A tyrosine on a loop of oligoribonuclease, the target here, is the landmark of this site: aromatic side chains, a proline and an aspartate from the starting 66-residue minibinder all gather around it. Elsewhere the target offers a leucine-bearing loop and a helix that mixes hydrophobic and polar side chains.

Target sequence: MPVESDLLVWMDLEMSGLAIERERILEIAVIVTDGQLEILAEGPEIVVHQPDSLLDAMDDWNKQHHGASGLVDRVRASTISEAEAERQVLEFVAAHVPARAAPLAGNSVHQDRLFLAKYMPQVEKYLHYRNVDVSTLKELVRRWHPQAYAGRPTKRGSHRALGDIRESIDELRYYRRAVFVPST

Starting binder: VNDDYPFTEEERESYRRAAEELAERYAEDYPDDGPDGEFDYEITFYNDDGRAYLDLLVYPRRRRRQ

The predicted pose of the binder on its target:
């Protein structure tokens, strides 16, 4: 019934490179929160299998980055196809969120949305077209509130993409406390 | 700013095509979200702190000024 929803679908994606026509999604994780940033459900964390030819063709930056994190080895070992990953993510999101009701949230999500539209289109179609990009707030806080920017949470890293999403949620919670006018 | 990982022109063009396709699909999926039922996009490419990234806005087309 309402046109707008309070729910947010948080995602973290890792890709094999920048050339969207040939590069692919390597890892995806998802969490659903309400508009107050309370976690309602933690969804799957999926490493997507990709062929050795794709992984071997990555540029040097992506080979080093994903090799050092161990992601390349996990991609090779994964038994989860792109289609199965899409199905699992969609099943999770649809269990918690009405169709087209929730924006995509996270850090630097604009590229993620384009990759979803191309390679997991049923997931992208299920989201509302708007984004909540924490990286945009980070840039504004850096410019307008430099003391608040200096005090932002230190990212500790996680061995799981769900941990990275939780850090993005915590970052947005911090900005809400530090630089937004409080609700009465 | 370092340009260790800048977008190439081919990569920029591929993202523009992807954004255009998304805007066309949003026009089909959200026919009532603007006065014309059309979507536009704006895409900006950056190289910041040695990383290439982009901002994308896909939005209902606004009424043209006349």
């Amino acid at each position: 019934m309402p046109v707008e929803s309070d729910l947010l679908v948080w995602m973290d994606l890792e890709m094999s490179g920048l050339a969207i026509e040939r590069e692919r999604i390597l890892e995806i994780a998802v969490i659903v929160t309400d508009g107050q940033l309370e976690i309602l459900a933690e969804g799957p964390e999926i490493v997507v299998h990709q062929p050795d030819s794709l992984l071997d063709a990555m540029d040097d930056w992506n080979k080093q980055h994903h090799g050092a994190s161990g992601l390349v080895d996990r991609v090779r070992a994964s038994t989860i196809s792109e289609a199965e990953a899409e199905r699992q993510v969609l099943e999770f999101v649809a269990a918690h969120v009405p169709a087209r009701a929730a924006p995509l949230a996270g850090n630097s999500v604009h590229q993620d949305r384009l990759f979803l539209a191309k390679y997991m289109p049923q997931v992208e179609k299920y989201l509302h077209y708007r984004n909540v990009d924490v990286s945009t707030l980070k840039e504004l806080v850096r410019r307008w509130h430099p003391q608040a920017y200096a005090g932002r949470p230190t990212k500790r890293g996680s061995h799981r993409a769900l941990g990275d999403i939780r850090e993005s949620i915590d970052e947005l919670r911090y900005y809400r406390r530090a630089v937004f006018v409080p609700s009465t | 700013v370092n340009d260790d990982y800048p977008f190439t022109e081919e990569e920029r063009e591929s993202y523009r095509r992807a954004a255009e396709e998304l805007a066309e699909r949003y026009a089909e999926d959200y026919p009532d979200d603007g006065p014309d039922g059309e979507f536009d996009y704006e895409i900006t490419f950056y190289n910041d702190d040695g990383r290439a990234y982009l901002d994308l806005l896909v939005y209902p087309r606004r009424r043209r000024r006349q």

All structures and changes in binding described here are computed, and none is measured. Each round modifies the parent, meaning the best design so far.

Round 1 tries S14I in the binder's first helix, and in its presence predicted binding appears greatly diminished. The serine rests against target E21, whereas the variant cannot be placed on the target with confidence. A bulky, branched side chain may not fit so close to that loop. The starting design remains the parent.

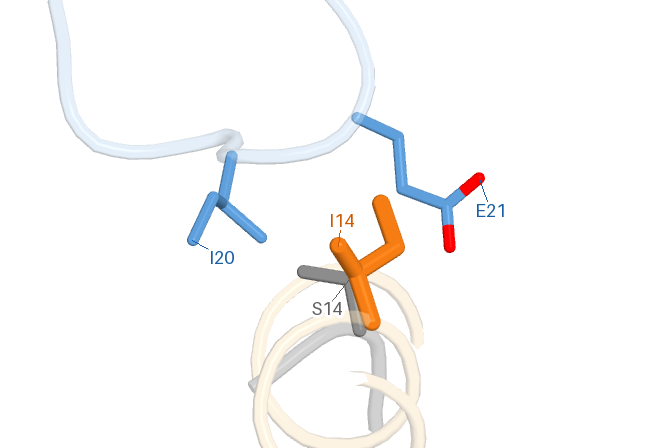
S14I overlaid on the earlier pose near target I20 and E21, with the old side chain gray, the new one orange and target residues blue. Dashes in these pictures mark polar contacts in a single prediction; the text follows the consensus of the predictions, so the two can differ.

Round 2 combines R17Y, A19Y and R25N in the same helix, and modelled binding comes out far weaker than for the parent. Binder R17 and R25 originally form salt bridges to target E21 and E124, while A19 only grazes target L114. Lost charge pairing or crowding by the tyrosines could be responsible, but the variant has no reliable pose and no single substitution can be blamed. All are dropped.

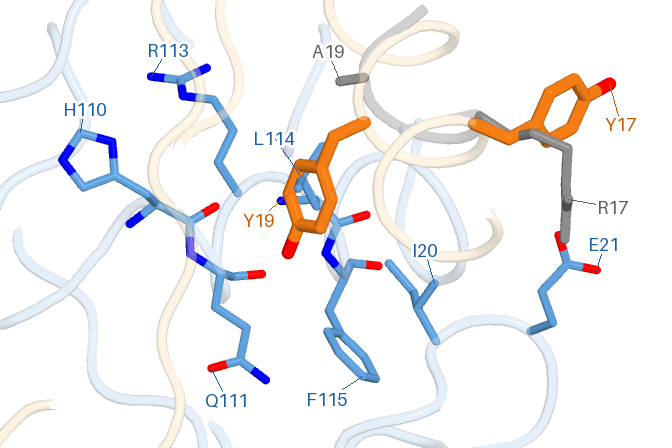
R17Y and A19Y overlaid on the earlier pose, with target I20, E21, H110, Q111, R113, L114 and F115.

Round 3 makes E11H, which is predicted to be favorable for binding. Both side chains at this helix position lie against target L18 and A19, and neighboring binder E10 gains a salt bridge to target R22. Histidine plausibly suits that nonpolar patch better than a carboxylate does. E11H is carried forward.

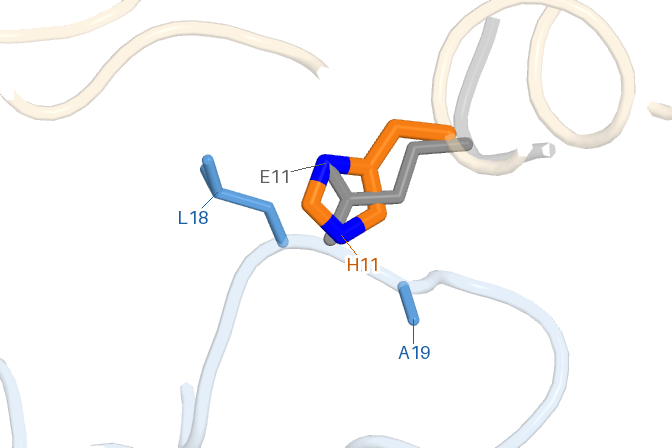
E11H beside target L18 and A19.

In round 4, the binder with R25Q roughly matches the parent in predicted binding. The helix loses its salt bridge to target E124, and the glutamine just brushes target K125, suggesting that the bridge contributes little. The parent keeps its arginine.

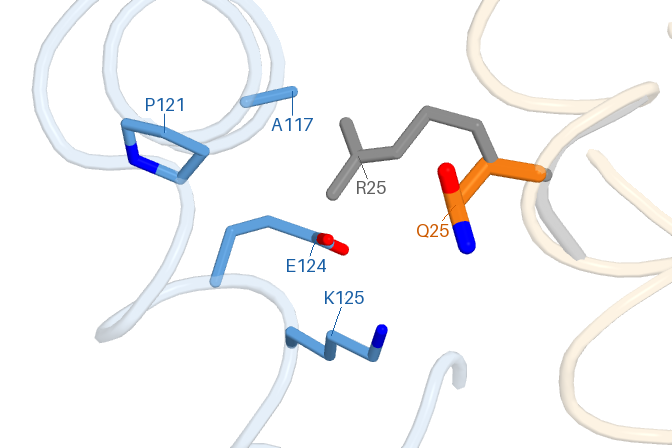
R25Q with target A117, P121, E124 and K125.

Round 5 puts L56K in the binder's second strand, and computed binding appears diminished. The leucine nestles against target H110 and L114, and its backbone hydrogen-bonds to H110. Lysine holds no lasting contact, and the pose shifts. Binder S14 picks up contacts with target A19 and I20, but binder Y15 loses its hydrogen bonds to target Q111 and the L18 backbone, along with its packing against F115. A charge seems ill suited to this patch, and the leucine stays.

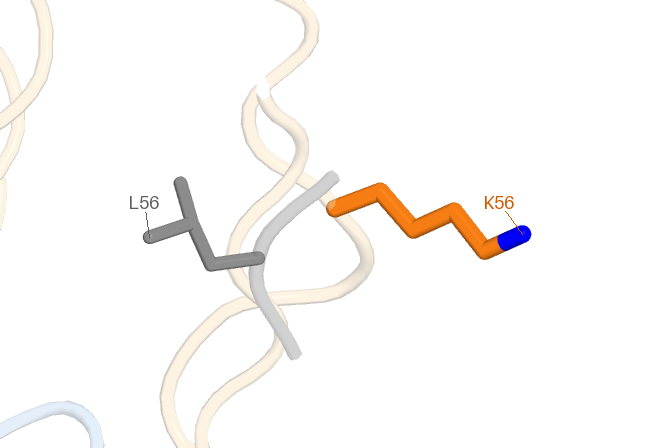
L56K, with the old binder overlaid on the new pose and no target residue near enough to draw.

With L56H in round 6, predicted binding comes out weaker than for the parent. Histidine still touches target H110 and L114, but the backbone hydrogen bond disappears and the pose shifts. New contacts from binder S14 to target I20 and binder A18 to target L114 apparently do not compensate. Leucine, which is retained, probably seats the strand in a way neither polar replacement can.

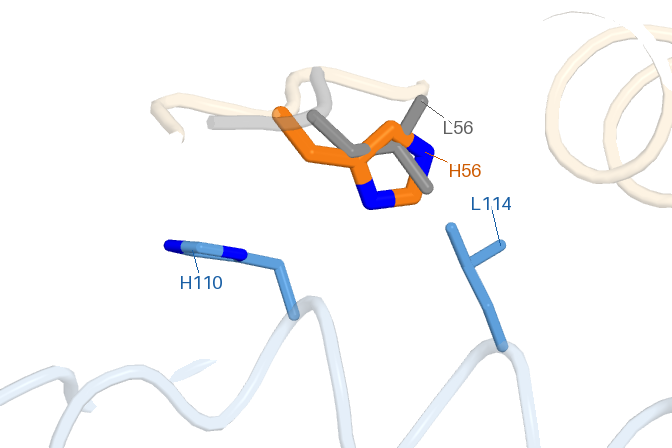
L56H beside target H110 and L114.

Round 7 tests D48E in the first strand, with essentially no predicted effect on binding. Either acid sits near target E139, so lengthening the side chain leaves the like charges together. The parent is unchanged.

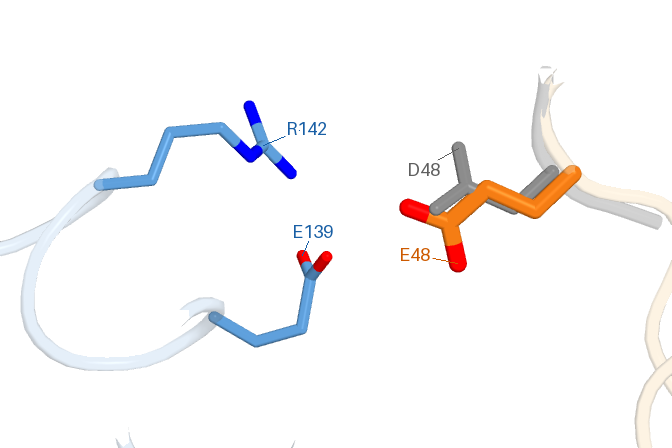
D48E near target E139 and R142.

In round 8, the binder with A52V is predicted to underperform the parent by a wide margin. This second-strand position contacts target L18 before and after. Binder Y15 loses its contact with target F115, while binder S14 gains a hydrogen bond to the target I20 backbone and binder A18 meets target L114. Valine's branching may disturb the local fit, though these modest changes do not explain so large a loss. The substitution is discarded.

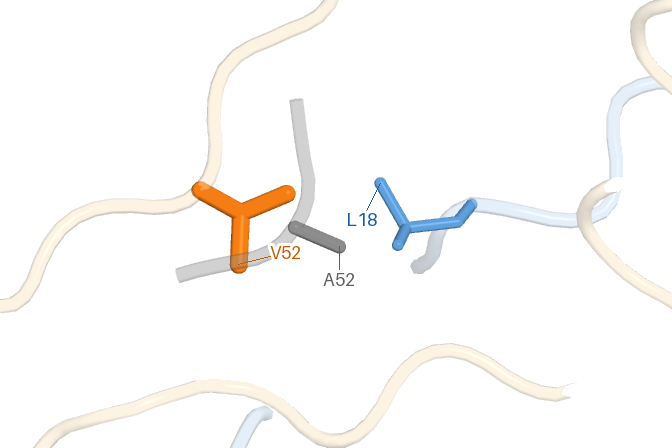
A52V beside target L18.

Round 9 introduces Y53K in the second strand, and in its presence modelled binding appears enhanced. Tyrosine and lysine each make only glancing contact with target S108, so the contacts offer no explanation. Y53K joins E11H in the parent.

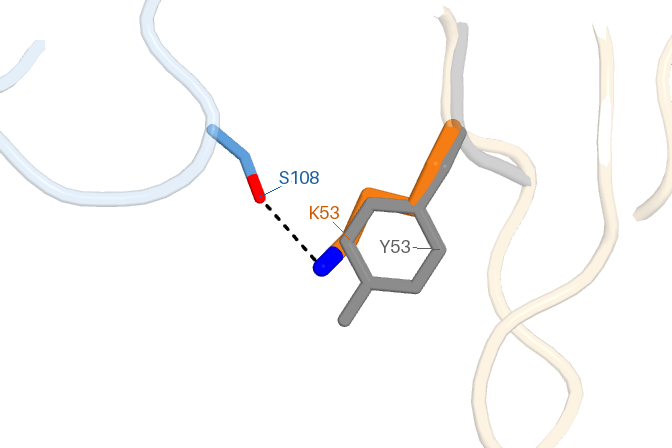
Y53K near target S108.

With Y5R, Y15I and R25D together in round 10, computed binding comes out far weaker than for the parent, and no trustworthy pose emerges. In the parent, loop residue Y5 lies against target L18 and W61 and hydrogen-bonds to D59 and N62. On the binder's helix, Y15 sits among target L18, I20, Q111, L114 and F115, and R25 pairs with target E124. Losing tyrosines that supply both packing and hydrogen bonds is a likely cause, and an aspartate near E124 could add repulsion, but the effects cannot be separated. None is kept.

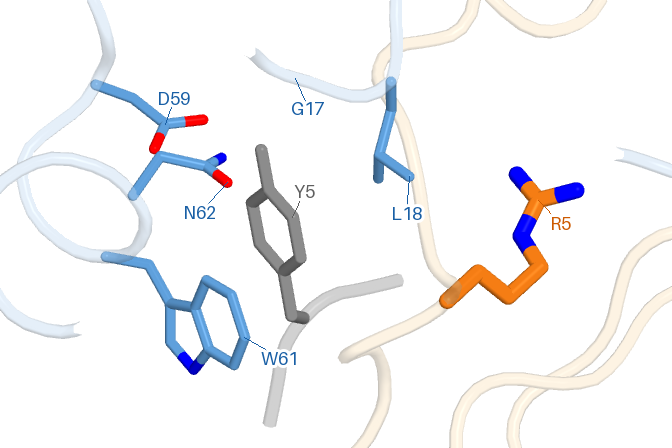
Y5R overlaid on the earlier pose, with target G17, L18, D59, W61 and N62.

Round 11 applies R25Q to the current parent and is predicted to be neutral for binding. The bridge to target E124 goes and contact with K125 becomes faint, while binder D29 pairs with K125 and binder D55 reaches target H110. These gains may offset the loss. The parent stands.

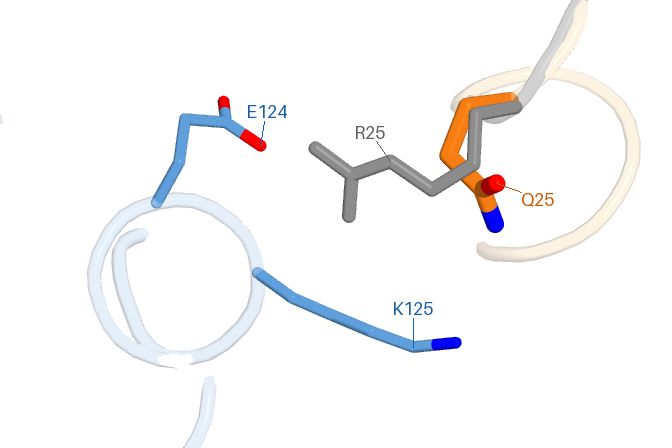
R25Q near target E124 and K125.

In round 12, the binder with R25N is expected to bind about as well as the parent. The shorter asparagine gives up the arginine's contacts with target E124 and K125, and binder D29 again bridges to K125. It is not adopted, but it suggests that the loss in round 2 owes more to R17Y, A19Y or both.

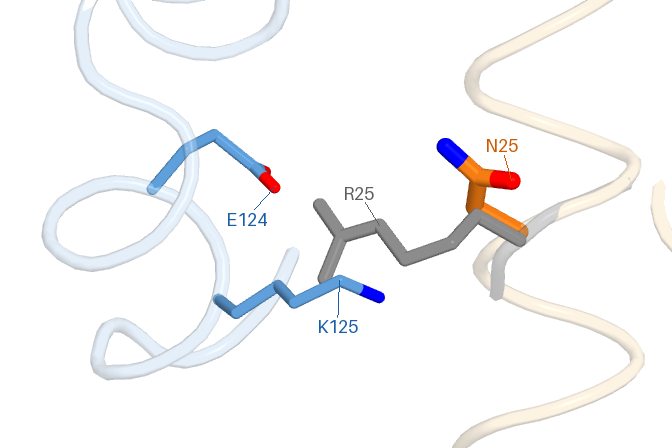
R25N near target E124 and K125.

Round 13 brings S14G, R25Q and A52P together, and predicted binding appears enhanced. On the helix, G14 only skims target I20 and E21, where serine leaned on E21, and Q25 trades the bridge to target E124 for a light touch on K125. On the strand, P52 keeps alanine's contact with target L18. Glycine might leave room for the target loop, and proline might stiffen the backbone without valine's branching. R25Q alone is neutral, which points toward the other substitutions without isolating either. All three enter the parent.

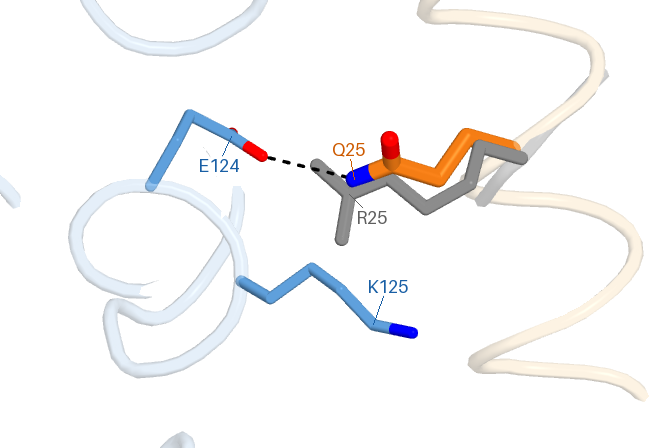
R25Q, one of this round's substitutions, with target E124 and K125.

With E38G in round 14, modelled binding comes out about equal to the parent's. This binder loop position has no persistent contact with the target in either form, which fits the outcome. The glutamate stays.

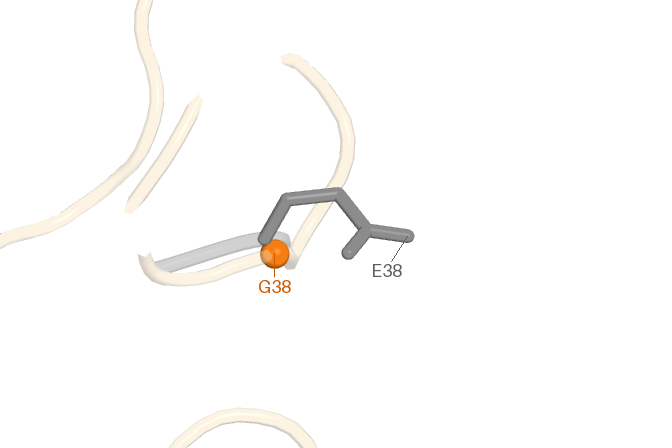
E38G, with no target residue near enough to draw.

Round 15 makes R51V in the second strand, with no appreciable effect on predicted binding. The arginine's contact with target W61 is lost, while binder K53 gains a hydrogen bond to target S108, possibly an even trade. The parent keeps R51.

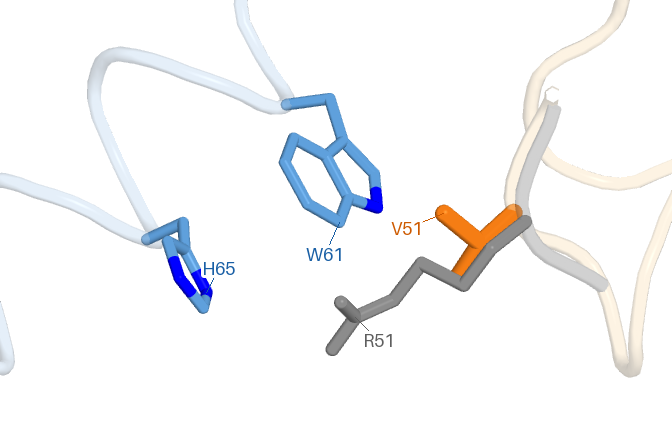
R51V with target W61 and H65.

In round 16, the binder with P60D falls far short of the parent in computed binding. The proline, in the second strand, rests on target Y129, the landmark tyrosine, and aspartate makes no stable contact. A small charged group is probably a poor substitute for a nonpolar ring against that aromatic side chain. The proline is retained.

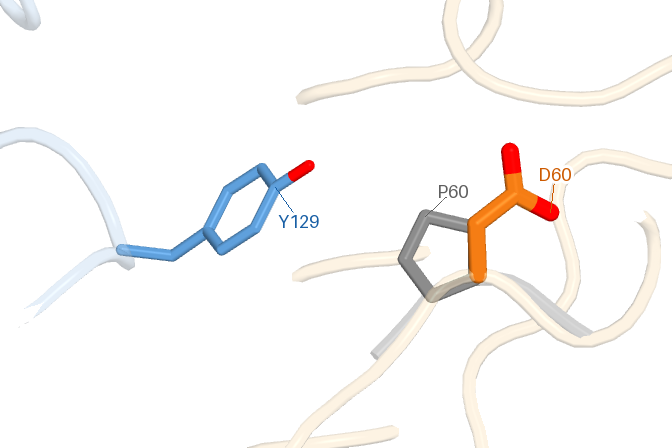
P60D beside target Y129.

Round 17 tries D4P, and in its presence predicted binding appears unaffected. Neither residue at this position in the binder's N-terminal loop engages the target consistently, and the substitution is not kept.

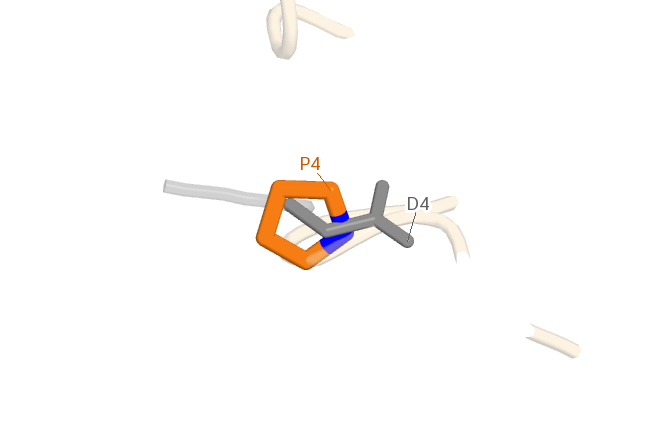
D4P, with no target residue within drawing range.

The best design overall is the one from round 13, carrying E11H, S14G, R25Q, A52P and Y53K. It is predicted to bind far better than the starting design, and its interface is modelled with confidence.

Final binder: VNDDYPFTEEHREGYRRAAEELAEQYAEDYPDDGPDGEFDYEITFYNDDGRPKLDLLVYPRRRRRQ

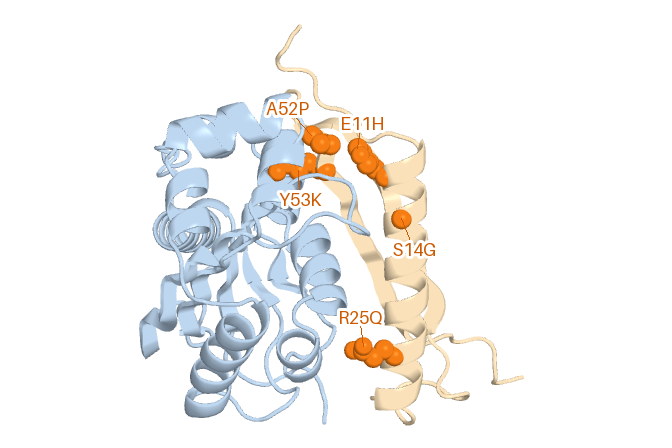
The whole final complex, with the target pale blue, the binder pale orange and side chains that differ from the start as orange spheres.

The predictions favor a binder that covers both target Y129 and the hydrophobic surface around target L18 and L114. Binder Y26, Y30, D33, F39 and P60 surround Y129, and P60, the only one of them tested, fares much better as proline than as an acid. Around target L18, binder Y5 and Y15 combine aromatic packing with hydrogen bonds, though neither is tested alone, and histidine is preferred to glutamate at binder position 11. Binder L54 and L56 cover target H110 and L114, with leucine favored over lysine or histidine at 56.

Lysine is also favored at binder position 53, as are G14 and P52 when introduced together with Q25. Positions 4, 25, 38, 48 and 51 tolerate the single substitutions tried. For predicted binding, the things to avoid are branched side chains such as isoleucine at 14 or valine at 52, polar replacements at 56 or 60, and combinations that strip out the interface tyrosines or add bulky rings at 17 and 19.